Substitutions in a nanobody against a nucleotidyltransferase domain-containing protein

The target is a nucleotidyltransferase domain-containing protein from the PVC group.

Target sequence: MIMRQVQQYVDRLADQFHPERVILFGSMAEGRATADSDVDLMVVMAGAQNGADRALEIRRRIPRSFPLDLIVKTPGEVRRGVQDRDGFICSVLERGKVLYEKRR

Starting nanobody, numbered sequentially along the chain: EVQLQASGGGLVQPGGSLRLSCAASGIIFSDYSNSWYRQAPGKQREVVATIFASGLILYQDSVEGRFTISRDMAKNTVYLQMNSLKPEDTAVYFCNAFQISDTSKQYWGQGTQVTVSS

Structure prediction before any mutation:
Amino acid sequence: MIMRQVQQYVDRLADQFHPERVILFGSMAEGRATADSDVDLMVVMAGAQNGADRALEIRRRIPRSFPLDLIVKTPGEVRRGVQDRDGFICSVLERGKVLYEKRR
Amino acid sequence: EVQLQASGGGLVQPGGSLRLSCAASGIIFSDYSNSWYRQAPGKQREVVATIFASGLILYQDSVEGRFTISRDMAKNTVYLQMNSLKPEDTAVYFCNAFQISDTSKQYWGQGTQVTVSS
Repeated sequence: MIMRQVQQYVDRLADQFHPERVILFGSMAEGRATADSDVDLMVVMAGAQNGADRALEIRRRIPRSFPLDLIVKTPGEVRRGVQDRDGFICSVLERGKVLYEKRR
Repeated sequence: EVQLQASGGGLVQPGGSLRLSCAASGIIFSDYSNSWYRQAPGKQREVVATIFASGLILYQDSVEGRFTISRDMAKNTVYLQMNSLKPEDTAVYFCNAFQISDTSKQYWGQGTQVTVSS
């Protein structure tokens, strides 16, 4: 039920911003969500620079009906995290649920 | 005892293809993530491709579009299909199985040599 709303949000995000991937992580992805849990999304998107600014832009342009924590990373940042075994990035990739992935 | 056995290397001309295989015993890959690494002479070992337990796949920039990582869970085997090979792909290739949540669960295969002659 909430997952349908989340998927609709991700579909609109993908349509407007064309990310490589959108990954659900945190308690909701791991089946431990409570009524107070945020929806945690990592958006992997090409482009330079400041992921926090990009996250604010996405939140501004795409309305949502649920609490959302949104983190934006470039593909390079994700690859570097994997190479360095960064605990956060690797845990998202290992335990997250892919809600959108660009083909090609 | 956990063992990972990598195979499928060889000598190939530029533009050619090879398929590497890494079969496991002593563990079952379903709860693991797998990477292929490579190490060229005089260089540090680098990650080439990873398939995470979630099913998500990542590639090094230099191989994306040419290499494909996959798994066959029935055969407990991870593969690396390498197309459009270049001399700079020459290296010893290693397979790996790991869990981020438990750093004691990291296993390496012996390497298989890939040589791309120019």

All structures and binding effects here come from computation, not from measurement.

The first mutant is S54T. Binder S54, in CDR2, hydrogen-bonds to the backbone of target L93 and E94 and rests against E94. If the binder undergoes S54T, its complex with the target is predicted to form less readily. No reliable pose emerges. The added methyl group may fit awkwardly in these surroundings, and the starting design remains the baseline.

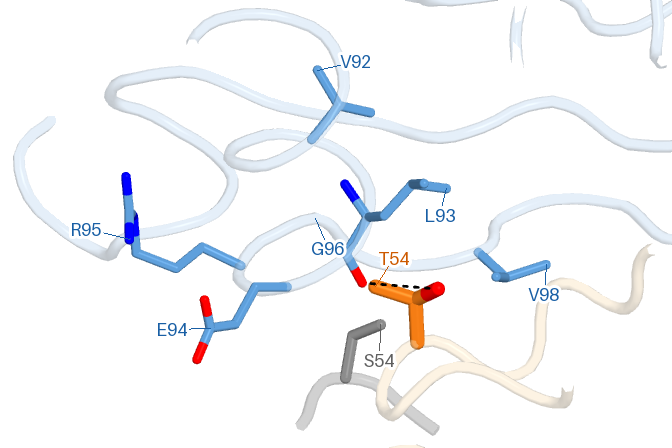
S54T near target L93 and E94, with the old side chain gray, the new one orange and target residues blue. Only one of the repeated predictions is pictured each time, with dashes for its possible hydrogen bonds; the text counts only contacts that most of the models share.

T50K alters a CDR2 residue that grazes target V82. Relative to the baseline, it makes the nanobody a far poorer predicted binder. The mutant cannot be placed with confidence, perhaps because a long, charged lysine is ill suited to lie beside hydrophobic valine.

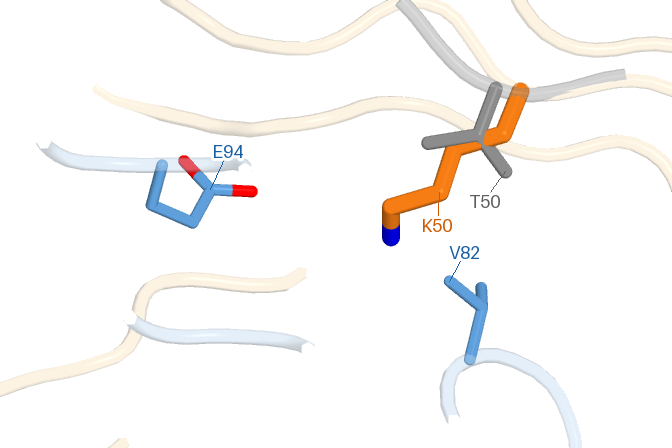
T50K with target V82 and E94.

F52H replaces a CDR2 ring that lies against target V82, L93 and E94. Against the target, the F52H form is computed to perform far worse than the baseline. Its pose is uncertain. Histidine, smaller and more polar, probably covers this largely nonpolar patch poorly.

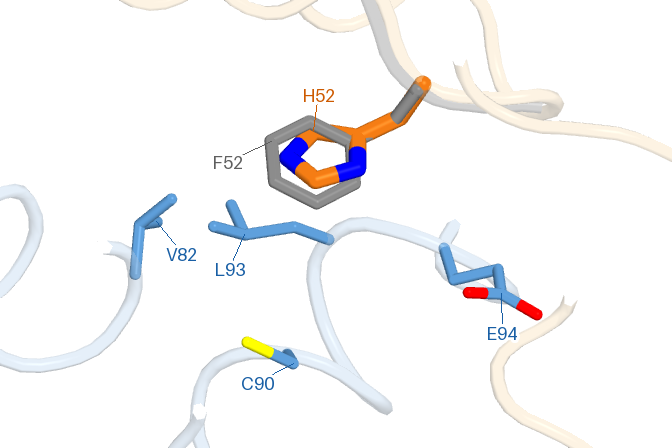
F52H laid onto the earlier pose, with target V82, L93 and E94.

I100V shortens a CDR3 residue that contacts target C90 and E94 and hydrogen-bonds to E94 through its backbone. Given I100V, the mutant is expected to surpass the baseline in binding. Valine keeps those contacts and adds target S91, suggesting that the shorter side chain settles in more easily. I100V is carried forward.

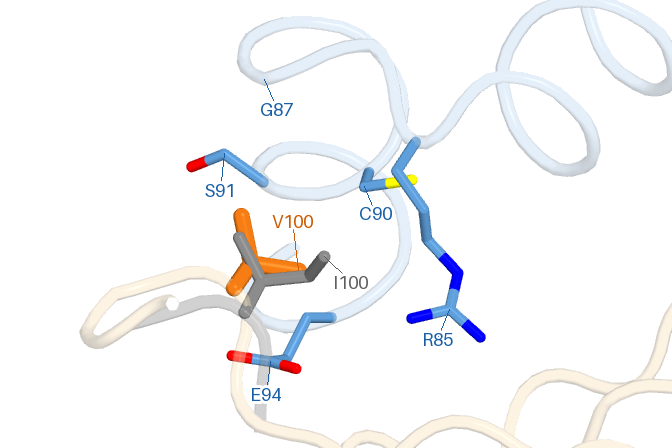
I100V with target C90, S91 and E94.

V100G removes the side chain now touching target C90, S91 and E94. For this mutant, predicted affinity stays about level with the baseline. Only the backbone hydrogen bond to target E94 remains, so that bond may matter more here than side-chain packing. The baseline keeps valine.

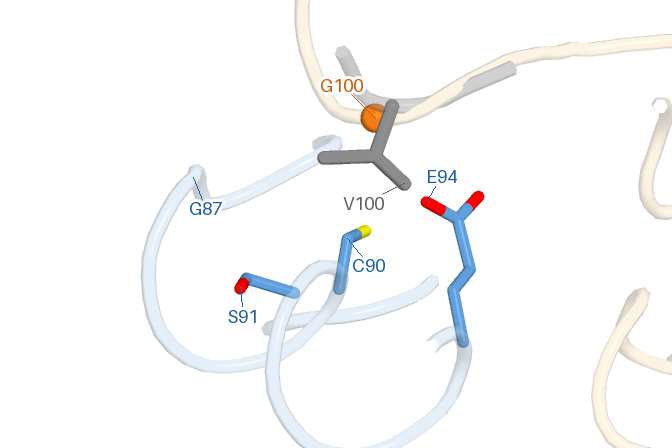
V100G with target C90, S91 and E94.

In A53Y/F98E/V100G, the outgoing alanine brushes target E94, the phenylalanine leans on target R85, and the valine meets target C90, S91 and E94. With these substitutions, the complex is predicted to form far less readily. There is no dependable pose. Since V100G alone is tolerated, suspicion falls on the bulky tyrosine, the loss of the ring at 98, or the combination.

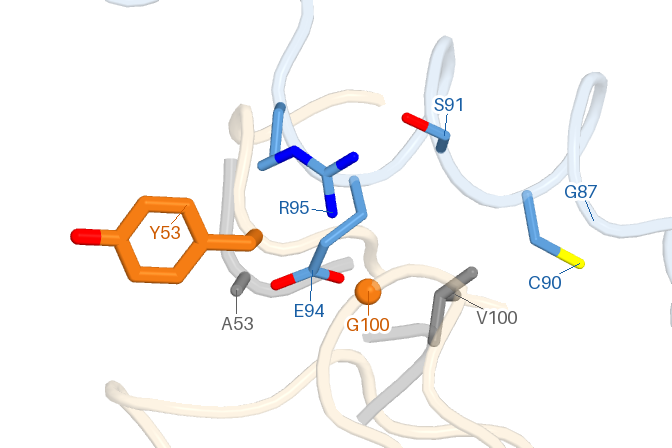
V100G and A53Y with target C90, S91, E94 and R95.

F52N puts a small amide in place of the ring covering target V82, L93 and E94. It makes the nanobody a far poorer predicted binder than the baseline, again without a trustworthy pose. Both polar replacements suggest that this patch needs a large hydrophobic partner.

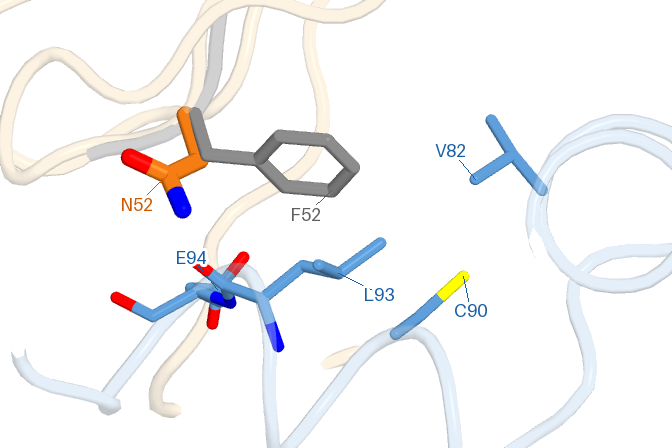
F52N laid onto the earlier pose, with target V82, L93 and E94.

S35R changes a CDR1 serine in faint contact with target R85. The S35R form is modelled to perform far worse than the baseline. Its placement is unresolved, but arginine could both crowd and repel the target's arginine.

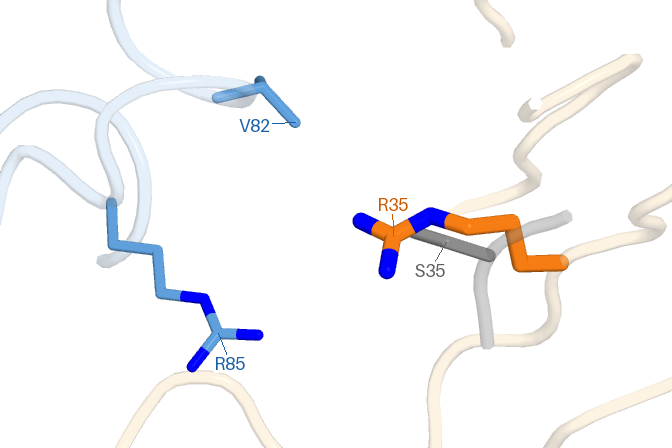
S35R with target V82 and R85.

F98Y adds a hydroxyl to the CDR3 ring resting on target R85. Given F98Y, the mutant is expected to fall short of the baseline in binding. Tyrosine keeps that contact and also touches and hydrogen-bonds to target E94. However, binder S33 loses its bond to E94, and binder V100 trades target C90 and S91 for R95. The new hydrogen bond seems not to repay the rearrangement around it.

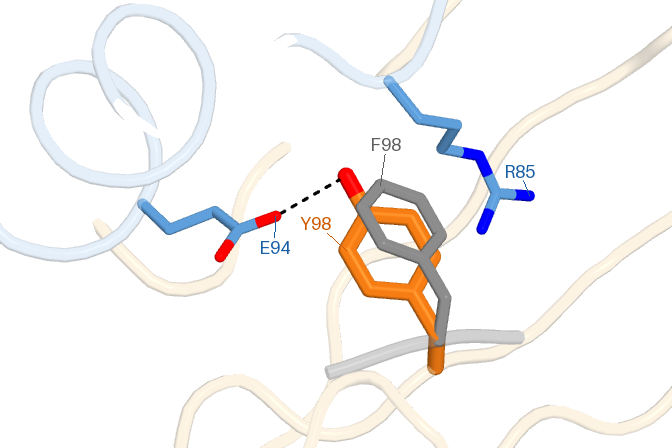
F98Y with target R85 and E94.

F98W instead enlarges the ring that meets target R85. For this mutant, predicted affinity rises above the baseline. Tryptophan spans target R85 and C90, and its broader face plausibly outweighs the loss of binder N96's hydrogen bond to R85. F98W joins the baseline.

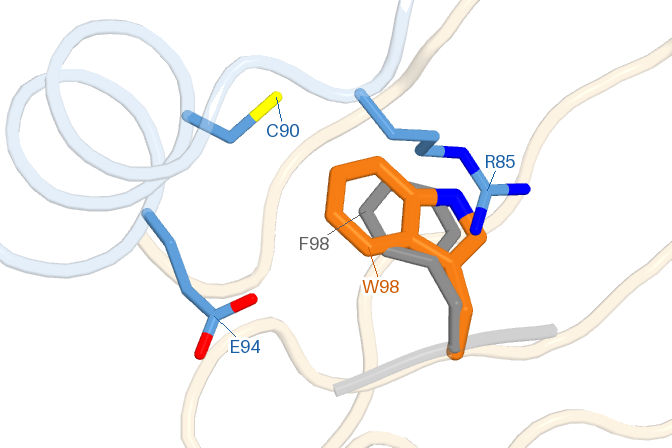
F98W with target R85, C90 and E94.

L58D/W98F/V100F replaces a CDR2 leucine skimming target R21, V78, V82 and L93, the tryptophan on target R85 and C90, and the valine on target C90, S91 and E94. The resulting complex is predicted to form less readily. Binder D58 meets target R79 and V82, and binder F100 reaches target R85, but F98 hardly engages. Links to target Q83, R21 and R104 disappear, apparently outweighing a new backbone bond from binder Y59 to target R79. No single substitution can be blamed.

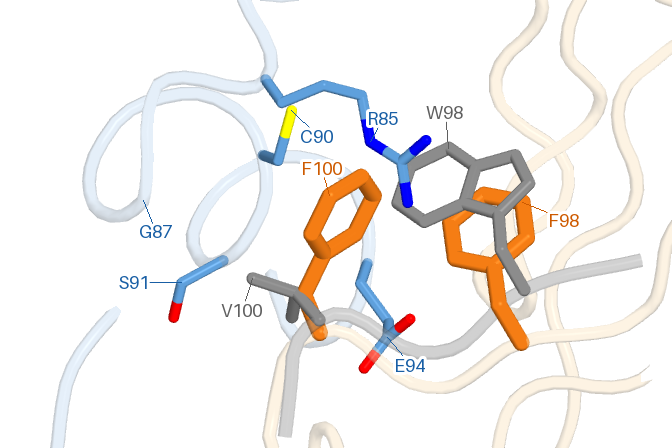
V100F and W98F with target R85, C90 and E94.

S54W/L56F/V100T changes the serine bonded to the backbone of target L93 and E94, a CDR2 leucine nestled against target R21, I23, L93 and V98, and the valine beside target C90, S91 and E94. Together they make the nanobody a far poorer predicted binder than the baseline. No convincing pose is available to explain this, though two larger CDR2 side chains may be hard to accommodate.

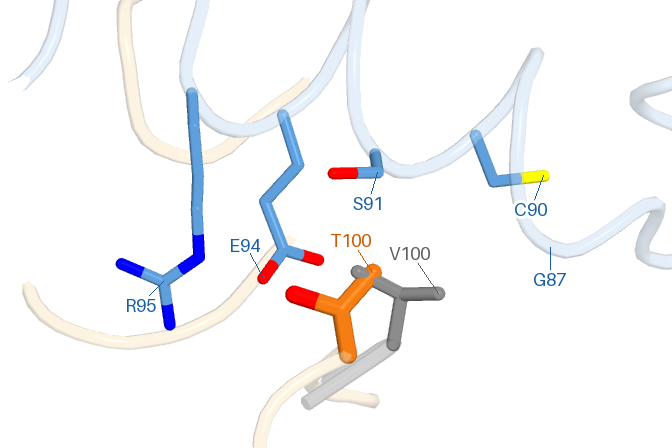
V100T, with the mutant laid onto the earlier pose, near target C90, S91 and E94.

S101T modifies a CDR3 residue just within reach of target E94 and R95. The S101T form is computed to perform on a par with the baseline. Threonine rests against target R95, a contact that appears to add little, so serine stays.

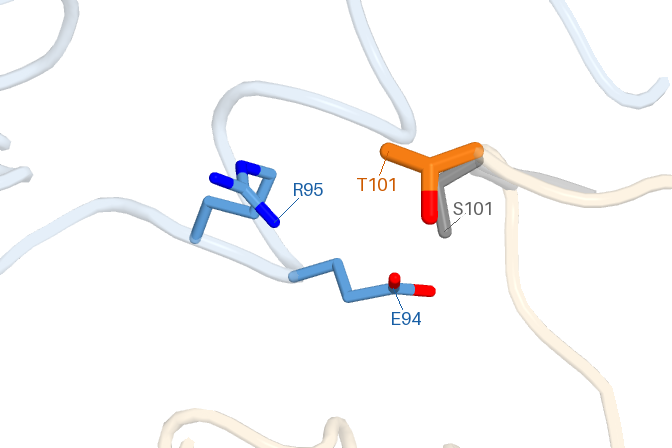
S101T with target E94 and R95.

S54T/L56I/W98R replaces the serine bonded to target L93 and E94, the leucine against target R21, I23, L93 and V98, and the tryptophan on target R85 and C90. This mutant is expected to roughly equal the baseline in binding, and is not adopted. Binder T54 keeps the bond to target L93 and contacts E94 and R95, while I56 preserves leucine's partners. Binder R98 puts a like charge beside target R85, which loses its bond to binder Y37. The contacts do not explain the level result, but the cost of S54T evidently depends on context or can be offset.

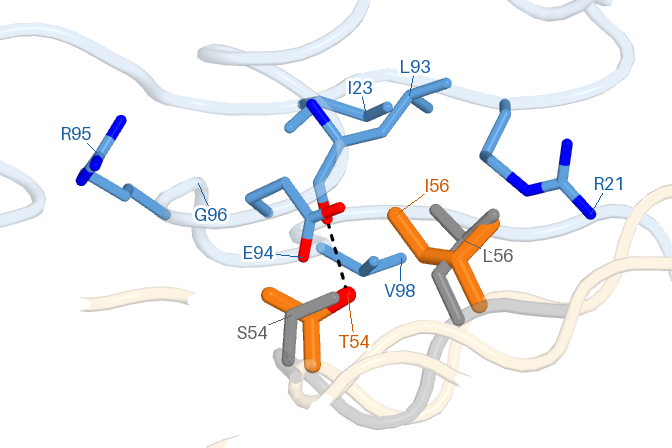
L56I and S54T with target R21, I23, L93, E94, R95 and V98.

Q106D exchanges a CDR3 glutamine that hydrogen-bonds to target R85. For this mutant, predicted affinity rises far above the baseline. Aspartate forms a salt bridge with target R85, and binder N96 regains its bond to the same arginine. Pairing this charge seems to be worth much more than the salt bridge lost between binder E64 and target R104. Q106D is carried forward.

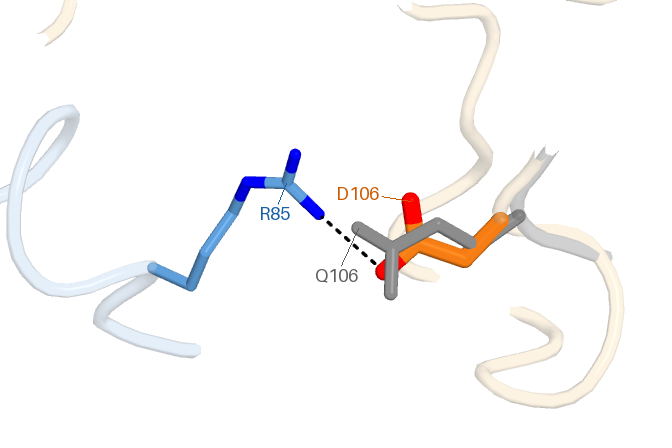
Q106D with target R85.

L56F/V100P/D106S alters the leucine on target R21, L93 and V98, the valine whose backbone bonds to target E94, and the aspartate paired with target R85. With these substitutions, the complex is predicted to form far less readily. Binder F56 retains the packing, but S106 cannot make the salt bridge, and P100 lacks the backbone NH to donate a hydrogen bond. Binder S33 and S54 also lose bonds to target E94. These polar losses probably act together.

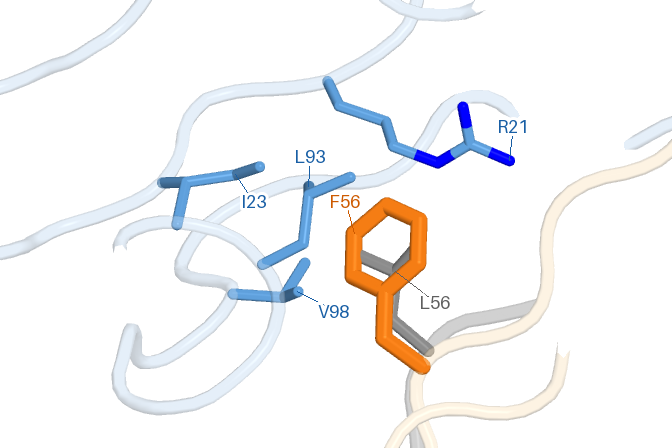
L56F with target R21, I23, L93 and V98.

S54K/L58A/W98G replaces the serine bonded to target L93 and E94, the leucine loosely adjoining target V82 and nearby residues, and the tryptophan over target R85 and C90. Relative to the baseline, this makes a far poorer predicted binder. Binder K54 bonds to the backbone of target R95 instead, A58 contacts target V82, and G98 only grazes target E94. Despite new CDR3 contacts, hydrogen bonds to target Q83 and R85 vanish, suggesting that the nanobody sits differently.

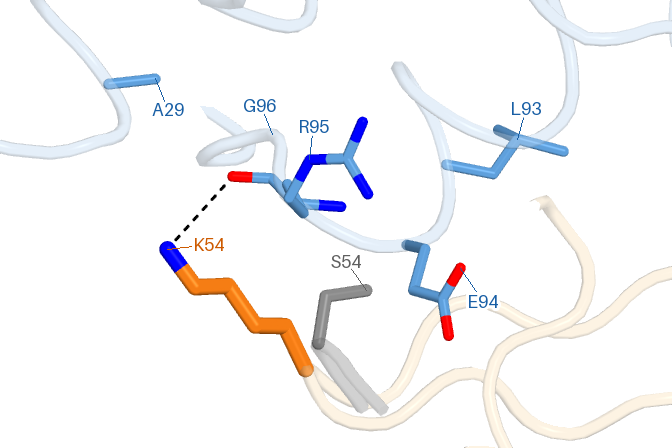
S54K with target L93, E94 and R95.

Y59G removes a CDR2 ring that makes glancing contact with target R79. The Y59G form is modelled to perform about as well as the baseline. Glycine stays marginally in touch, and binder L58 settles against target R79 and V82. The ring appears dispensable at the interface, but the baseline retains it.

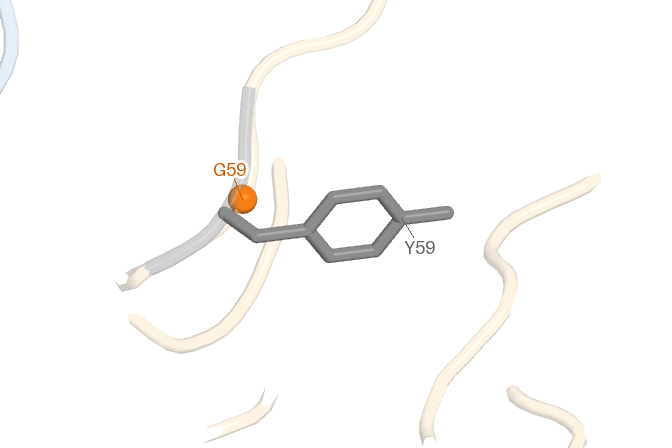
Y59G, with no target residue close enough to draw.

S33N/S104R/K105L changes a CDR1 serine that hydrogen-bonds to target E94 and two CDR3 residues with no lasting target contact. Given these substitutions, the mutant is expected to surpass the baseline in binding, and all three are kept. Binder N33 preserves the bond and adds packing against target E94, while binder R104 and L105 remain unengaged. The asparagine offers a possible explanation, but no mutant separates it from indirect effects of the other two.

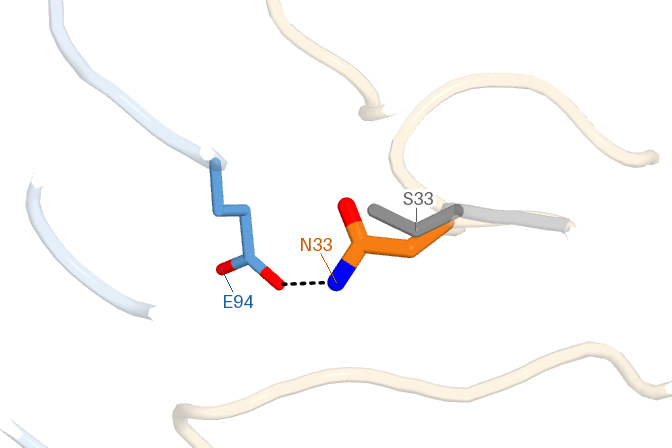
S33N with target E94.

The best design overall is S33N/F98W/I100V/S104R/K105L/Q106D. It is predicted to bind far better than the starting nanobody, with a confidently modelled interface.

Final sequence: EVQLQASGGGLVQPGGSLRLSCAASGIIFSDYNNSWYRQAPGKQREVVATIFASGLILYQDSVEGRFTISRDMAKNTVYLQMNSLKPEDTAVYFCNAWQVSDTRLDYWGQGTQVTVSS

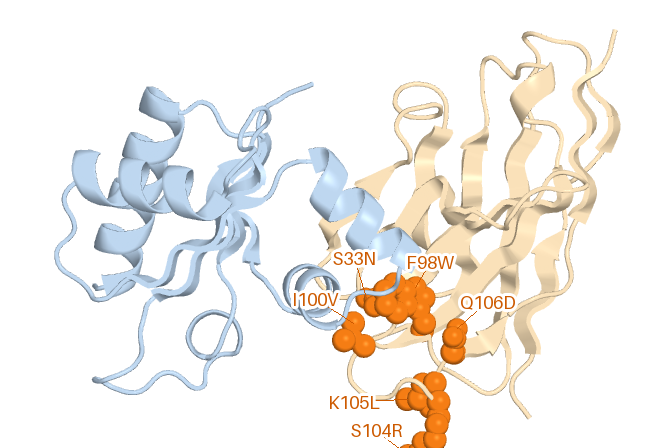
The final complex, with the target pale blue, the binder pale orange and side chains that differ from the start as orange spheres.

The predictions favor a binder that surrounds target R85 and E94. Target R85 is best served by a negative charge at binder 106 and a broad aromatic ring at 98, supported by hydrogen bonds from binder Y37 and N96. Target E94 takes hydrogen bonds from a small polar side chain at binder 33 and from the backbone at 100, where valine is preferred to isoleucine and glycine is tolerated.

In CDR2, they favor phenylalanine at 52 over target V82 and L93, a small hydroxyl side chain at 54 against the target backbone, and a hydrophobic residue at 56 beside target I23 and V98. Framework D61 and E64 pair with target R79 and R104, while the backbones of binder R45 and V47 hold target Q83.

The predictions argue against polar replacements at binder 52, long positive side chains at 35 or 50, and tyrosine at 98. They also disfavor combinations that give up the salt bridge to target R85 and the hydrogen bonds to target E94.